# A minibinder for ribosome-binding factor A

The target was ribosome-binding factor A from Clostridia.

Target sequence: MTRRSDRIGDEIRRILAEALQRKLNDPRFHGIVSLTDVVVSPDLSTARVFYSVYGDDEKSEDVRQAFVKAAPFLRHTLSDKLRTRRIPRLIFKEDYSMKEGEKMDALIRRIQEESSQTRSGESEAL

Starting binder sequence: HPEEGRPMTPEEKARLVTEFMTLMEENGVDYSPFYGHLKRIETFRDFILFSRAMAELKPEAAPHFRAQAEVVRRAAQ

A model of the two together, with the target as the first chain:
């Protein structure tokens, strides 16, 4: 049920954002990490936690390592606060989409244009 | 394929997006820079176009993206 998984994802996002703000003292999170989305699988077995990092690639790696270290605590926090039968396994993913979105948009437009032109002419020119 | 232009239902999208993410993660393919586009996909055709664009952006993983495009095409039928 995708509506249920969406609601659980929103709740997980809220719980984890609070934990990052108030309960984790790892300086690698301070002021540079935002949770951008939480996507729960339809069977509720996994939760993909997307985050953004302010700063360069070195800060991105520091934050990734900080999430690896924090994962057991964050899952335990979820087990205390979620009212679900299962607590999803957490997968942390950096969200770079703000940095990469224009490149993908341009490529999709090009492929659409090529498909229209190729279908009408060039595939027959073999 | 006219059936590819129809919108995915929320259930179809959730299943196909989850399958895409799982397959790429299992094969070590980093799709996360393009998650924003993946989230905004509404039709089967758009998902297929996304997969084709990913194959151009990450040619070392193109077979995986082509395989995913075929899964999406079959789901539209």

All structures and effects on binding were computed, and none was measured experimentally.

1. The first design combined A14F and F34Y. In the binder, Ala14 of helix 1 lay against target Thr2, and loop residue Phe34 against target Glu100 and Met104. With these changes, predicted affinity increased, and both were kept. Phe14 reached target Pro42, Tyr34 retained the old partners, and binder Pro33 gained a backbone hydrogen bond to target Ser97. An aromatic ring against proline was a plausible source of the gain, though neither change was tested alone.

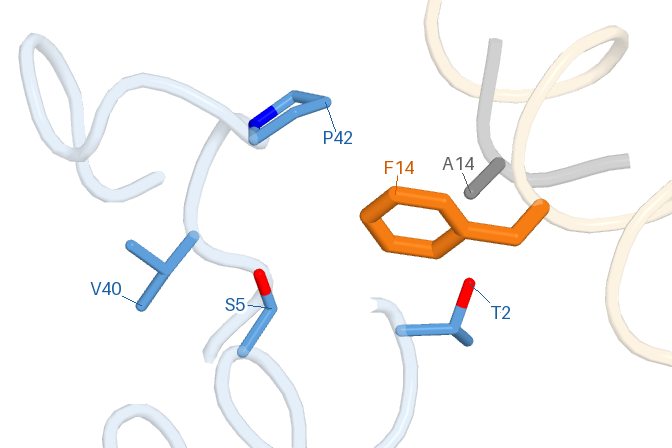
A14F near target Thr2 and Pro42, with the old side chain gray, the new one orange and target residues blue. Here and below, any dashes link polar atoms that lie close in one sampled model; the text goes by what most predictions agree on, which may be fewer bonds.

2. Next came F14V and Y35R. Binder Phe14 rested on target Pro42, while Tyr35 in helix 2 hydrogen-bonded to target Asp37 and leaned on target Phe50. The variant was expected to bind less tightly than the best design so far and was dropped. It could not be placed reliably on the target. Arginine might have paired with the aspartate, but perhaps that could not make up for the lost aromatic surfaces.

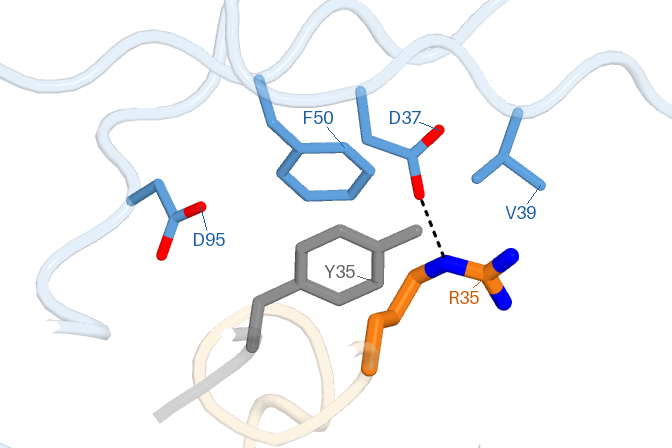
Y35R beside target Asp37, Val39, Phe50 and Asp95.

3. T18I, T22Q and K58D were made together. On binder helix 1, Thr18 grazed target Arg48 and Thr22 hydrogen-bonded to it; loop residue Lys58 had no steady partner on the target. This form was predicted to grip about as tightly as the best design so far and was not adopted. Ile18 brushed target Val39 and Arg48, while Gln22 only skimmed Arg48. Small gains and losses may have cancelled.

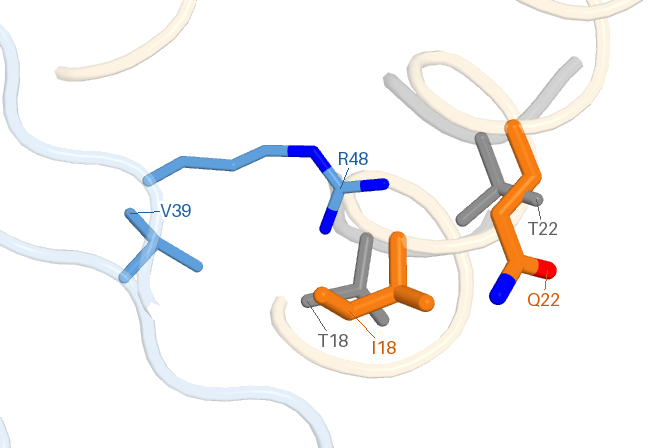
T18I and T22Q near target Val39 and Arg48.

4. T18R and F50V were then examined. Binder Thr18 lay at the edge of target Arg48, and binder Phe50, in helix 3, pressed on target Met104. Computed binding was diminished, and the pair was discarded. No trustworthy complex emerged, but arginine could have repelled target Arg48, and valine may have been too short to cover the methionine.

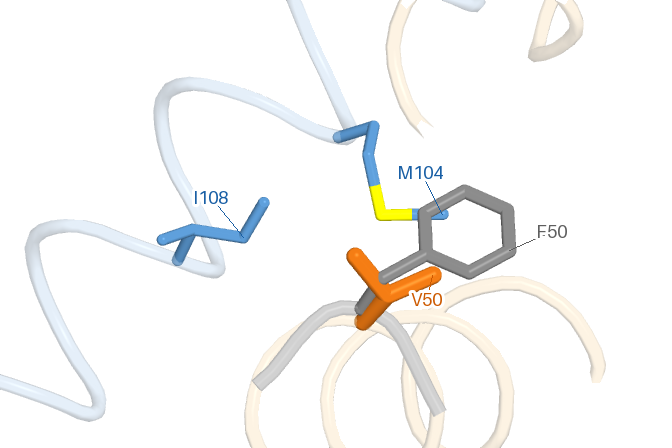
The binder's F50V change beside target Met104 and Ile108.

5. This design carried M21I, S32Q and P33F. Met21 of binder helix 1 contacted target Val39 and Arg48. In the following loop, Ser32 touched target Lys93, and Pro33 lay on target Tyr96 while sharing a backbone hydrogen bond with target Ser97. With these changes, the modelled hold loosened greatly, and none was kept. The binding mode became uncertain. Proline restricts the backbone, so replacing it may have unsettled the loop, although the other changes could also have contributed.

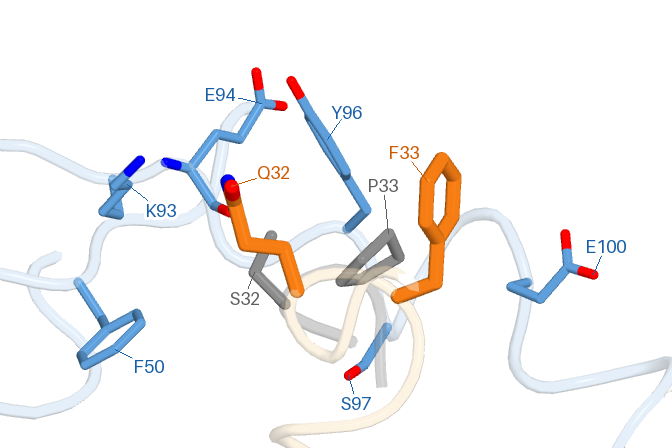
S32Q and P33F near target Lys93, Tyr96 and Ser97.

6. T18S, Y31D and L49K altered separate parts of the binder. Thr18 grazed target Arg48, loop residue Tyr31 lay along target Lys93, and Leu49 of helix 3 met target Ile111 and Gln112. According to the model, the set probably impaired recognition severely, and it was rejected. There was no dependable complex to inspect. Trading a ring and a hydrophobic side chain for charges may have cost too much nonpolar packing.

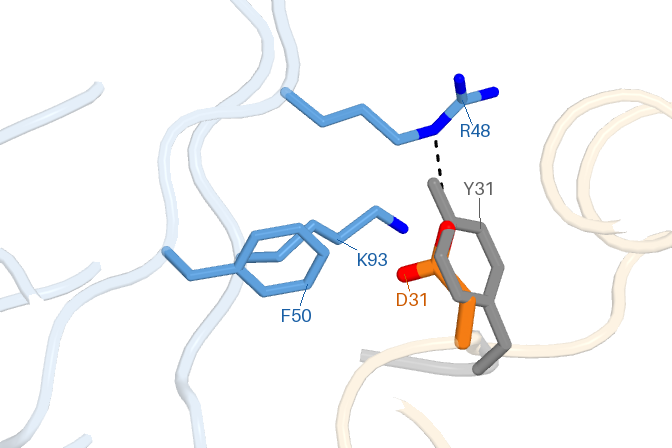
Y31D beside target Arg48, Phe50 and Lys93.

7. T18I and T22Q returned, now with A61G. Binder Thr18 still skimmed target Arg48 and Thr22 hydrogen-bonded to it, while Ala61 of helix 4 made no lasting target contact. Predicted affinity rose sharply, and all three changes were carried forward. Ile18 lightly touched target Val39, Pro42 and Arg48, and Gln22 brushed Arg48, which hardly explained so large a gain. The design differed from design 3 only at binder positions 58 and 61, suggesting an indirect effect around the start of helix 4.

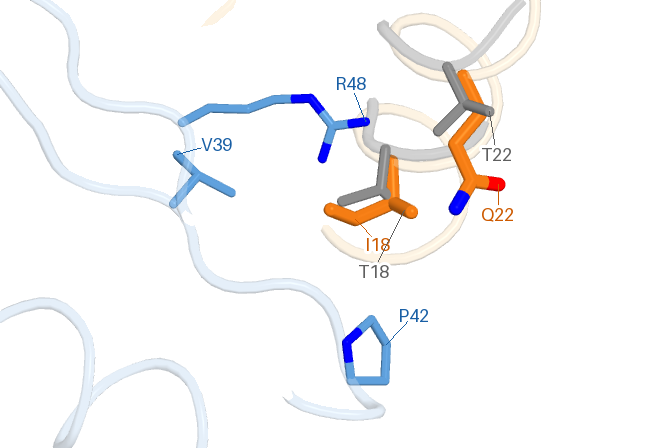
T18I and T22Q with target Val39, Pro42 and Arg48.

8. D30N and I41L changed binder loop residues Asp30 and Ile41, neither in steady contact with the target. The variant was expected to bind far less tightly than the best design so far and was set aside. Its position on the target was unresolved. The contacts offered no explanation, though even conservative changes can alter a loop's shape.

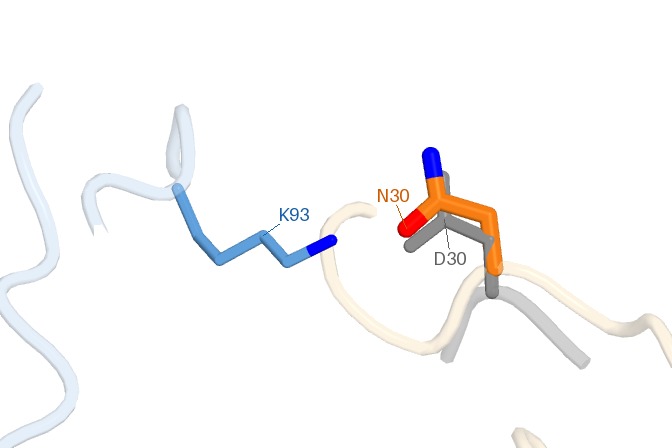
D30N near target Lys93.

9. R52I was paired with Q68F. Arg52 of binder helix 3 lay against target Ile111 and hydrogen-bonded to target Ser115, while Gln68 of helix 4 had no regular target partner. This form gripped far less tightly in the prediction and was dropped. Ile52 still met target Ile111 but could not make the hydrogen bond. Farther away, binder Ser32 left target Lys93 and binder Pro33 lost its bond to target Ser97, so the cost may have been spread across the interface.

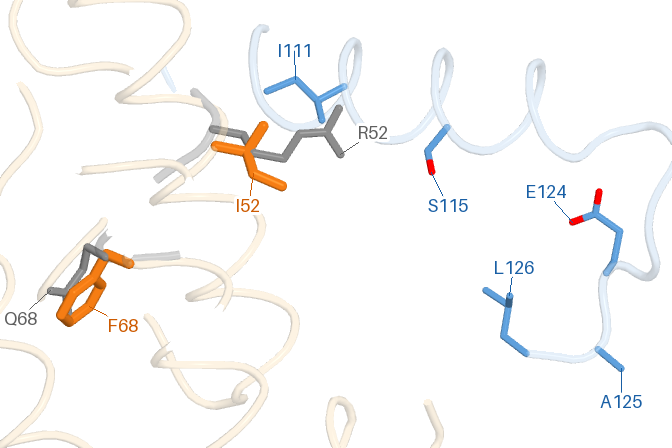
R52I and Q68F with target Ile111, Ser115 and Leu126.

10. Here Y31Q, P33V and L57W were examined. Binder Tyr31 contacted target Phe50 and Lys93, and Pro33 made backbone hydrogen bonds to target Tyr96 and Ser97. Leu57 of binder helix 3 nestled among target Lys103, Met104 and Leu107. Predicted binding was greatly diminished, and nothing was retained. No convincing arrangement was found; tryptophan may have overfilled the leucine's site, or the loop may have lost its fit.

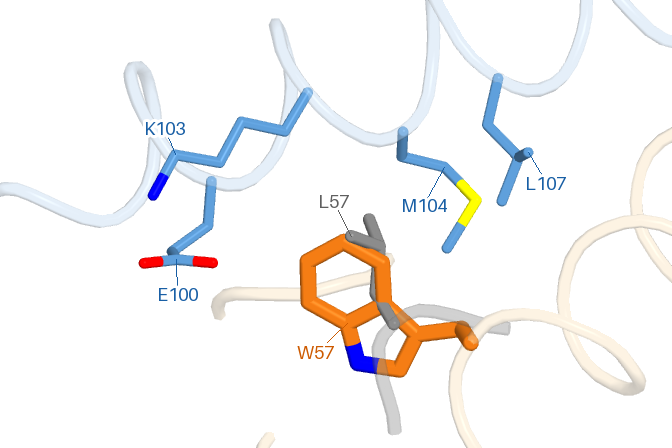
L57W among target Glu100, Lys103, Met104 and Leu107.

11. G36H, R52N and M54R followed. The backbone of Gly36, in binder helix 2, hydrogen-bonded to target Ser97; on helix 3, Arg52 met target Ile111 and Ser115, and Met54 met target Met104. With these changes, the computed hold loosened markedly, and they were discarded. His36 lay against target Met98, Asn52 lost steady contact, and Arg54 stayed on target Met104. The backbone bonds to target Ser97 disappeared, which may have hurt, as may placing a charge beside methionine.

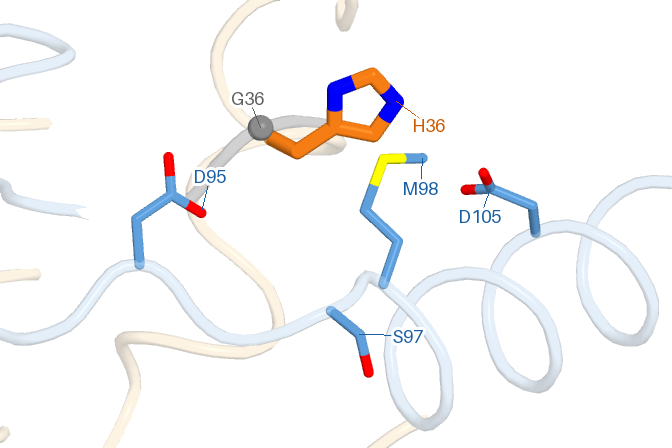
G36H near target Asp95, Ser97 and Met98.

12. R52I was next combined with K58D, replacing binder Arg52, which touched target Ile111 and Ser115, and Lys58, which had no persistent target contact. Per the model, the pair probably weakened recognition a great deal, and it was not kept. Ile52 again held target Ile111 without the Ser115 bond, and Asp58 found no partner. Neighbouring binder Leu57 lost target Lys103, and binder Tyr35 lost target Asp95, hinting at a shift in how the binder sat.

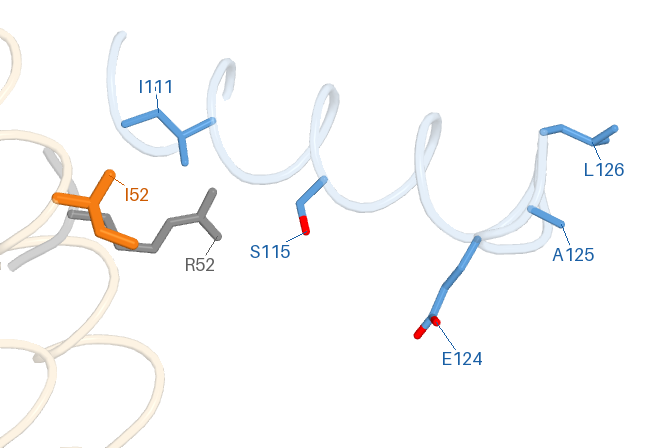
R52I beside target Ile111, Ser115 and Leu126.

13. This design joined D30N, S51L and R52I. Binder Asp30 and helix 3 residue Ser51 lacked steady target contacts, while Arg52 engaged target Ile111 and Ser115. Affinity was predicted to increase, making this the best design so far. Ile52 now touched target Leu126 as well as Ile111, and binder Ser32 gained target Phe50; Asn30 and Leu51 stayed out of contact. Since R52I had also appeared in two much poorer designs, its value probably depended on its companions, perhaps with Leu51 adjusting the helix.

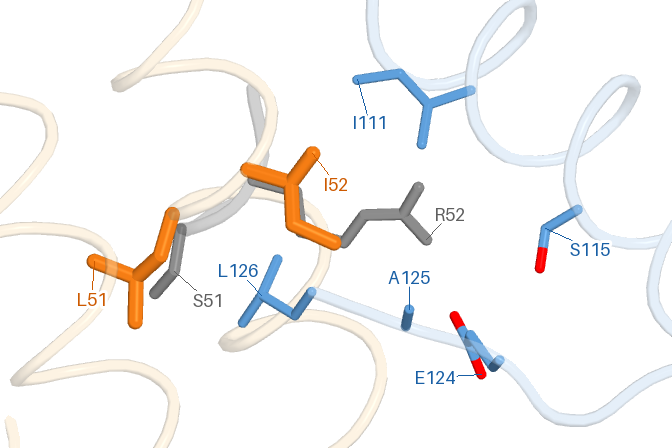
R52I and S51L near target Ile111, Ser115 and Leu126.

14. F14N, M21Q and G36A came next. Binder Phe14 covered target Arg3 and Pro42, Met21 lay across target Val39, Arg48 and Phe50, and Gly36 bonded to target Ser97. The variant was expected to bind much more weakly than the best design so far and was rejected. It had no well-defined placement. Polar amides were probably poor substitutes for the hydrophobic face of helix 1, and alanine may have crowded the glycine's site.

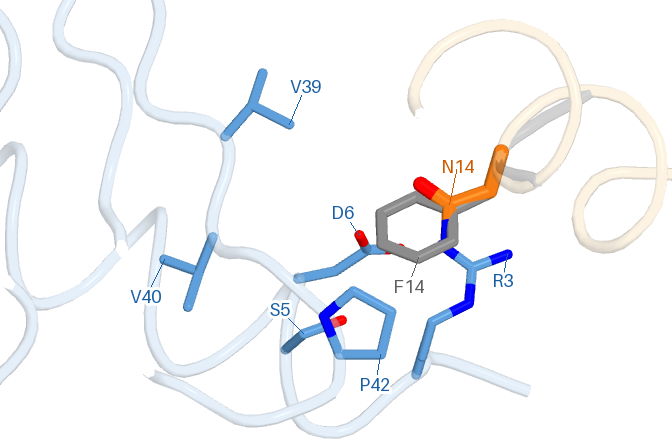
F14N, with the variant laid onto the earlier design's pose, near target Arg3, Val39 and Pro42.

15. F14L, Q22N and M54R were tried together. Binder Phe14 rested on target Arg3 and Pro42, Gln22 grazed target Arg48, and Met54 touched target Met104. This form was modelled to grip far less tightly and was abandoned. Its contacts could not be read with confidence. Leucine preserved hydrophobicity but lacked the flat ring, while arginine again introduced charge at a nonpolar contact; either could have mattered.

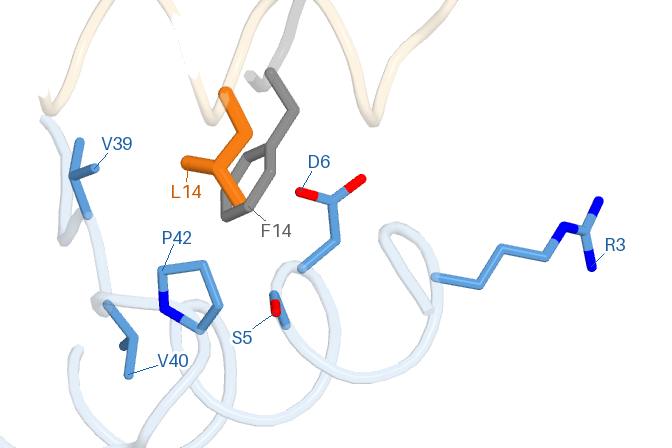
F14L near target Arg3, Val39 and Pro42.

16. M21H and G36H were examined next. Binder Met21 spanned Val39, Arg48 and Phe50 on the target's strands, and binder Gly36 offered its backbone to target Ser97. Computed binding fell steeply, and neither change was kept. The model settled on no reliable complex. A rigid, polar histidine probably could not mould itself to the strands as methionine did, and may have been too bulky in place of glycine.

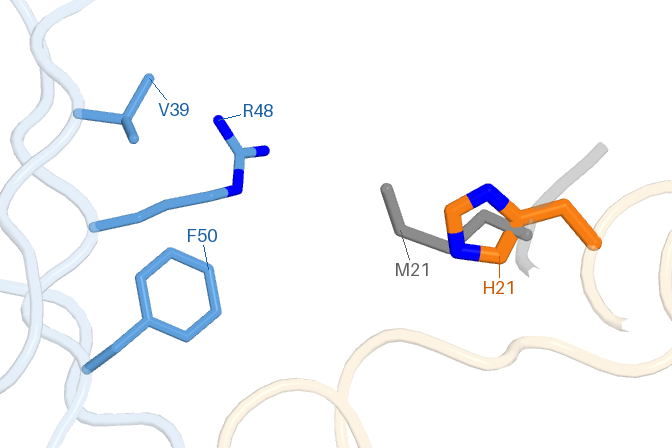
M21H beside target Val39, Arg48 and Phe50.

17. K39R and R40N in binder helix 2 accompanied M54Q. Lys39 formed a salt bridge with target Asp37, Arg40 brushed target Asp105, and Met54 lay on target Met104. With this set, the predicted hold slackened greatly, and it was dropped. Arg39 preserved the salt bridge and added a hydrogen bond to the backbone of target Thr36, but Asn40 lost contact and Gln54 scarcely reached target Met104. Binder Met21 and Tyr31 also lost some packing, so weaker nonpolar contact may have outweighed the new bond.

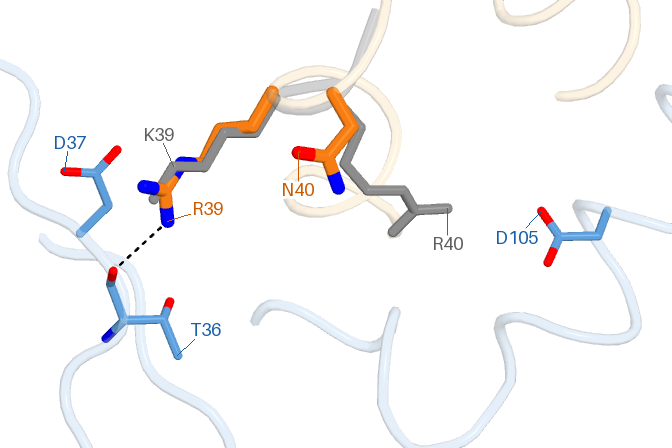
K39R and R40N with target Thr36, Asp37 and Asp105.

18. Another design carried Q22W, Y35Q and R73W. Binder Tyr35 hydrogen-bonded to target Asp37 and lay against target Phe50 and Asp95. Binder Gln22 and helix 4 residue Arg73 only skimmed target Arg48 and Leu126, respectively. By the model's estimate, recognition was probably badly impaired, and the changes were discarded. No credible binding mode remained. Glutamine could hydrogen-bond but probably could not replace the tyrosine ring, and the bulky tryptophans may have added strain.

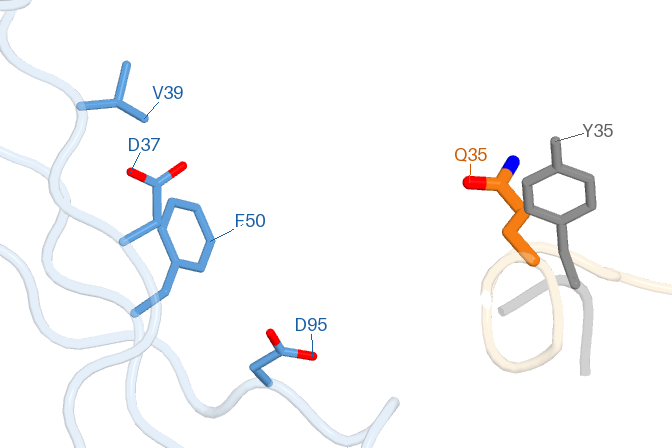
Y35Q beside target Asp37, Val39, Phe50 and Asp95.

19. H37F was combined with L49D. His37 of binder helix 2 touched target Met104 and Ile108 and hydrogen-bonded to target Asp105; binder Leu49 met target Ile108 and Gln112. With this pair, predicted affinity decreased, and the best design so far stood. Phe37 contacted target Met104 and Asp105 without the hydrogen bond, while Asp49 touched target Ile111 and bonded to Gln112. Both positions lost target Ile108, and binder Ile52 lost target Leu126, losses the new bond apparently did not offset.

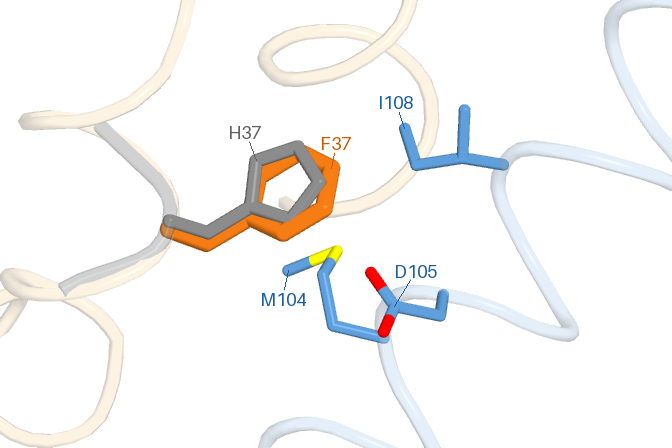
H37F beside target Met104, Asp105 and Ile108.

The best design overall was design 13, carrying A14F, T18I, T22Q, D30N, F34Y, S51L, R52I and A61G. It was predicted to bind far better than the starting binder, with a confidently modelled interface.

Final binder sequence: HPEEGRPMTPEEKFRLVIEFMQLMEENGVNYSPYYGHLKRIETFRDFILFLIAMAELKPEGAPHFRAQAEVVRRAAQ

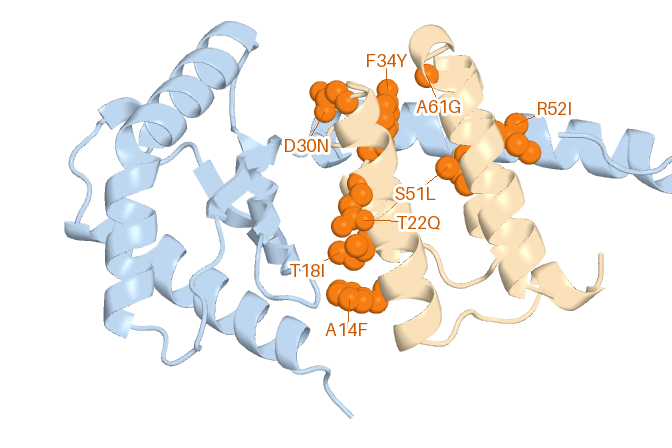
The whole final complex, with the target pale blue, the binder pale orange and side chains that differ from the start as orange spheres.

The predictions favored hydrophobic cover of the target's strands and nearby loop: an aromatic ring at binder position 14 against target Pro42, a flexible methionine at 21 over target Val39 and Phe50, and tyrosines at 31 and 35 around that same phenylalanine. Along the target's helix, the preferred design surrounded Met104 with binder Tyr34, His37, Phe50, Ala53, Met54 and Leu57, while binder Leu49 and Ile52 extended the nonpolar surface to target Ile108 and Ile111.

The favored polar contacts joined binder Glu25 to target Arg48 and Lys93, binder Tyr35 and Lys39 to target Asp37, binder His37 to target Asp105, and binder Glu56 to target Arg110. Binder Pro33 and Gly36 supplied backbone hydrogen bonds to target Ser97.

The predictions disfavored designs that removed the rings at binder positions 14, 31, 35 or 50, put polar or charged side chains at 21, 49 or 54, or replaced Pro33 or Gly36. Because changes always came in groups, these preferences remained inferences, and residues outside the interface appeared able to decide whether a change such as R52I paid off.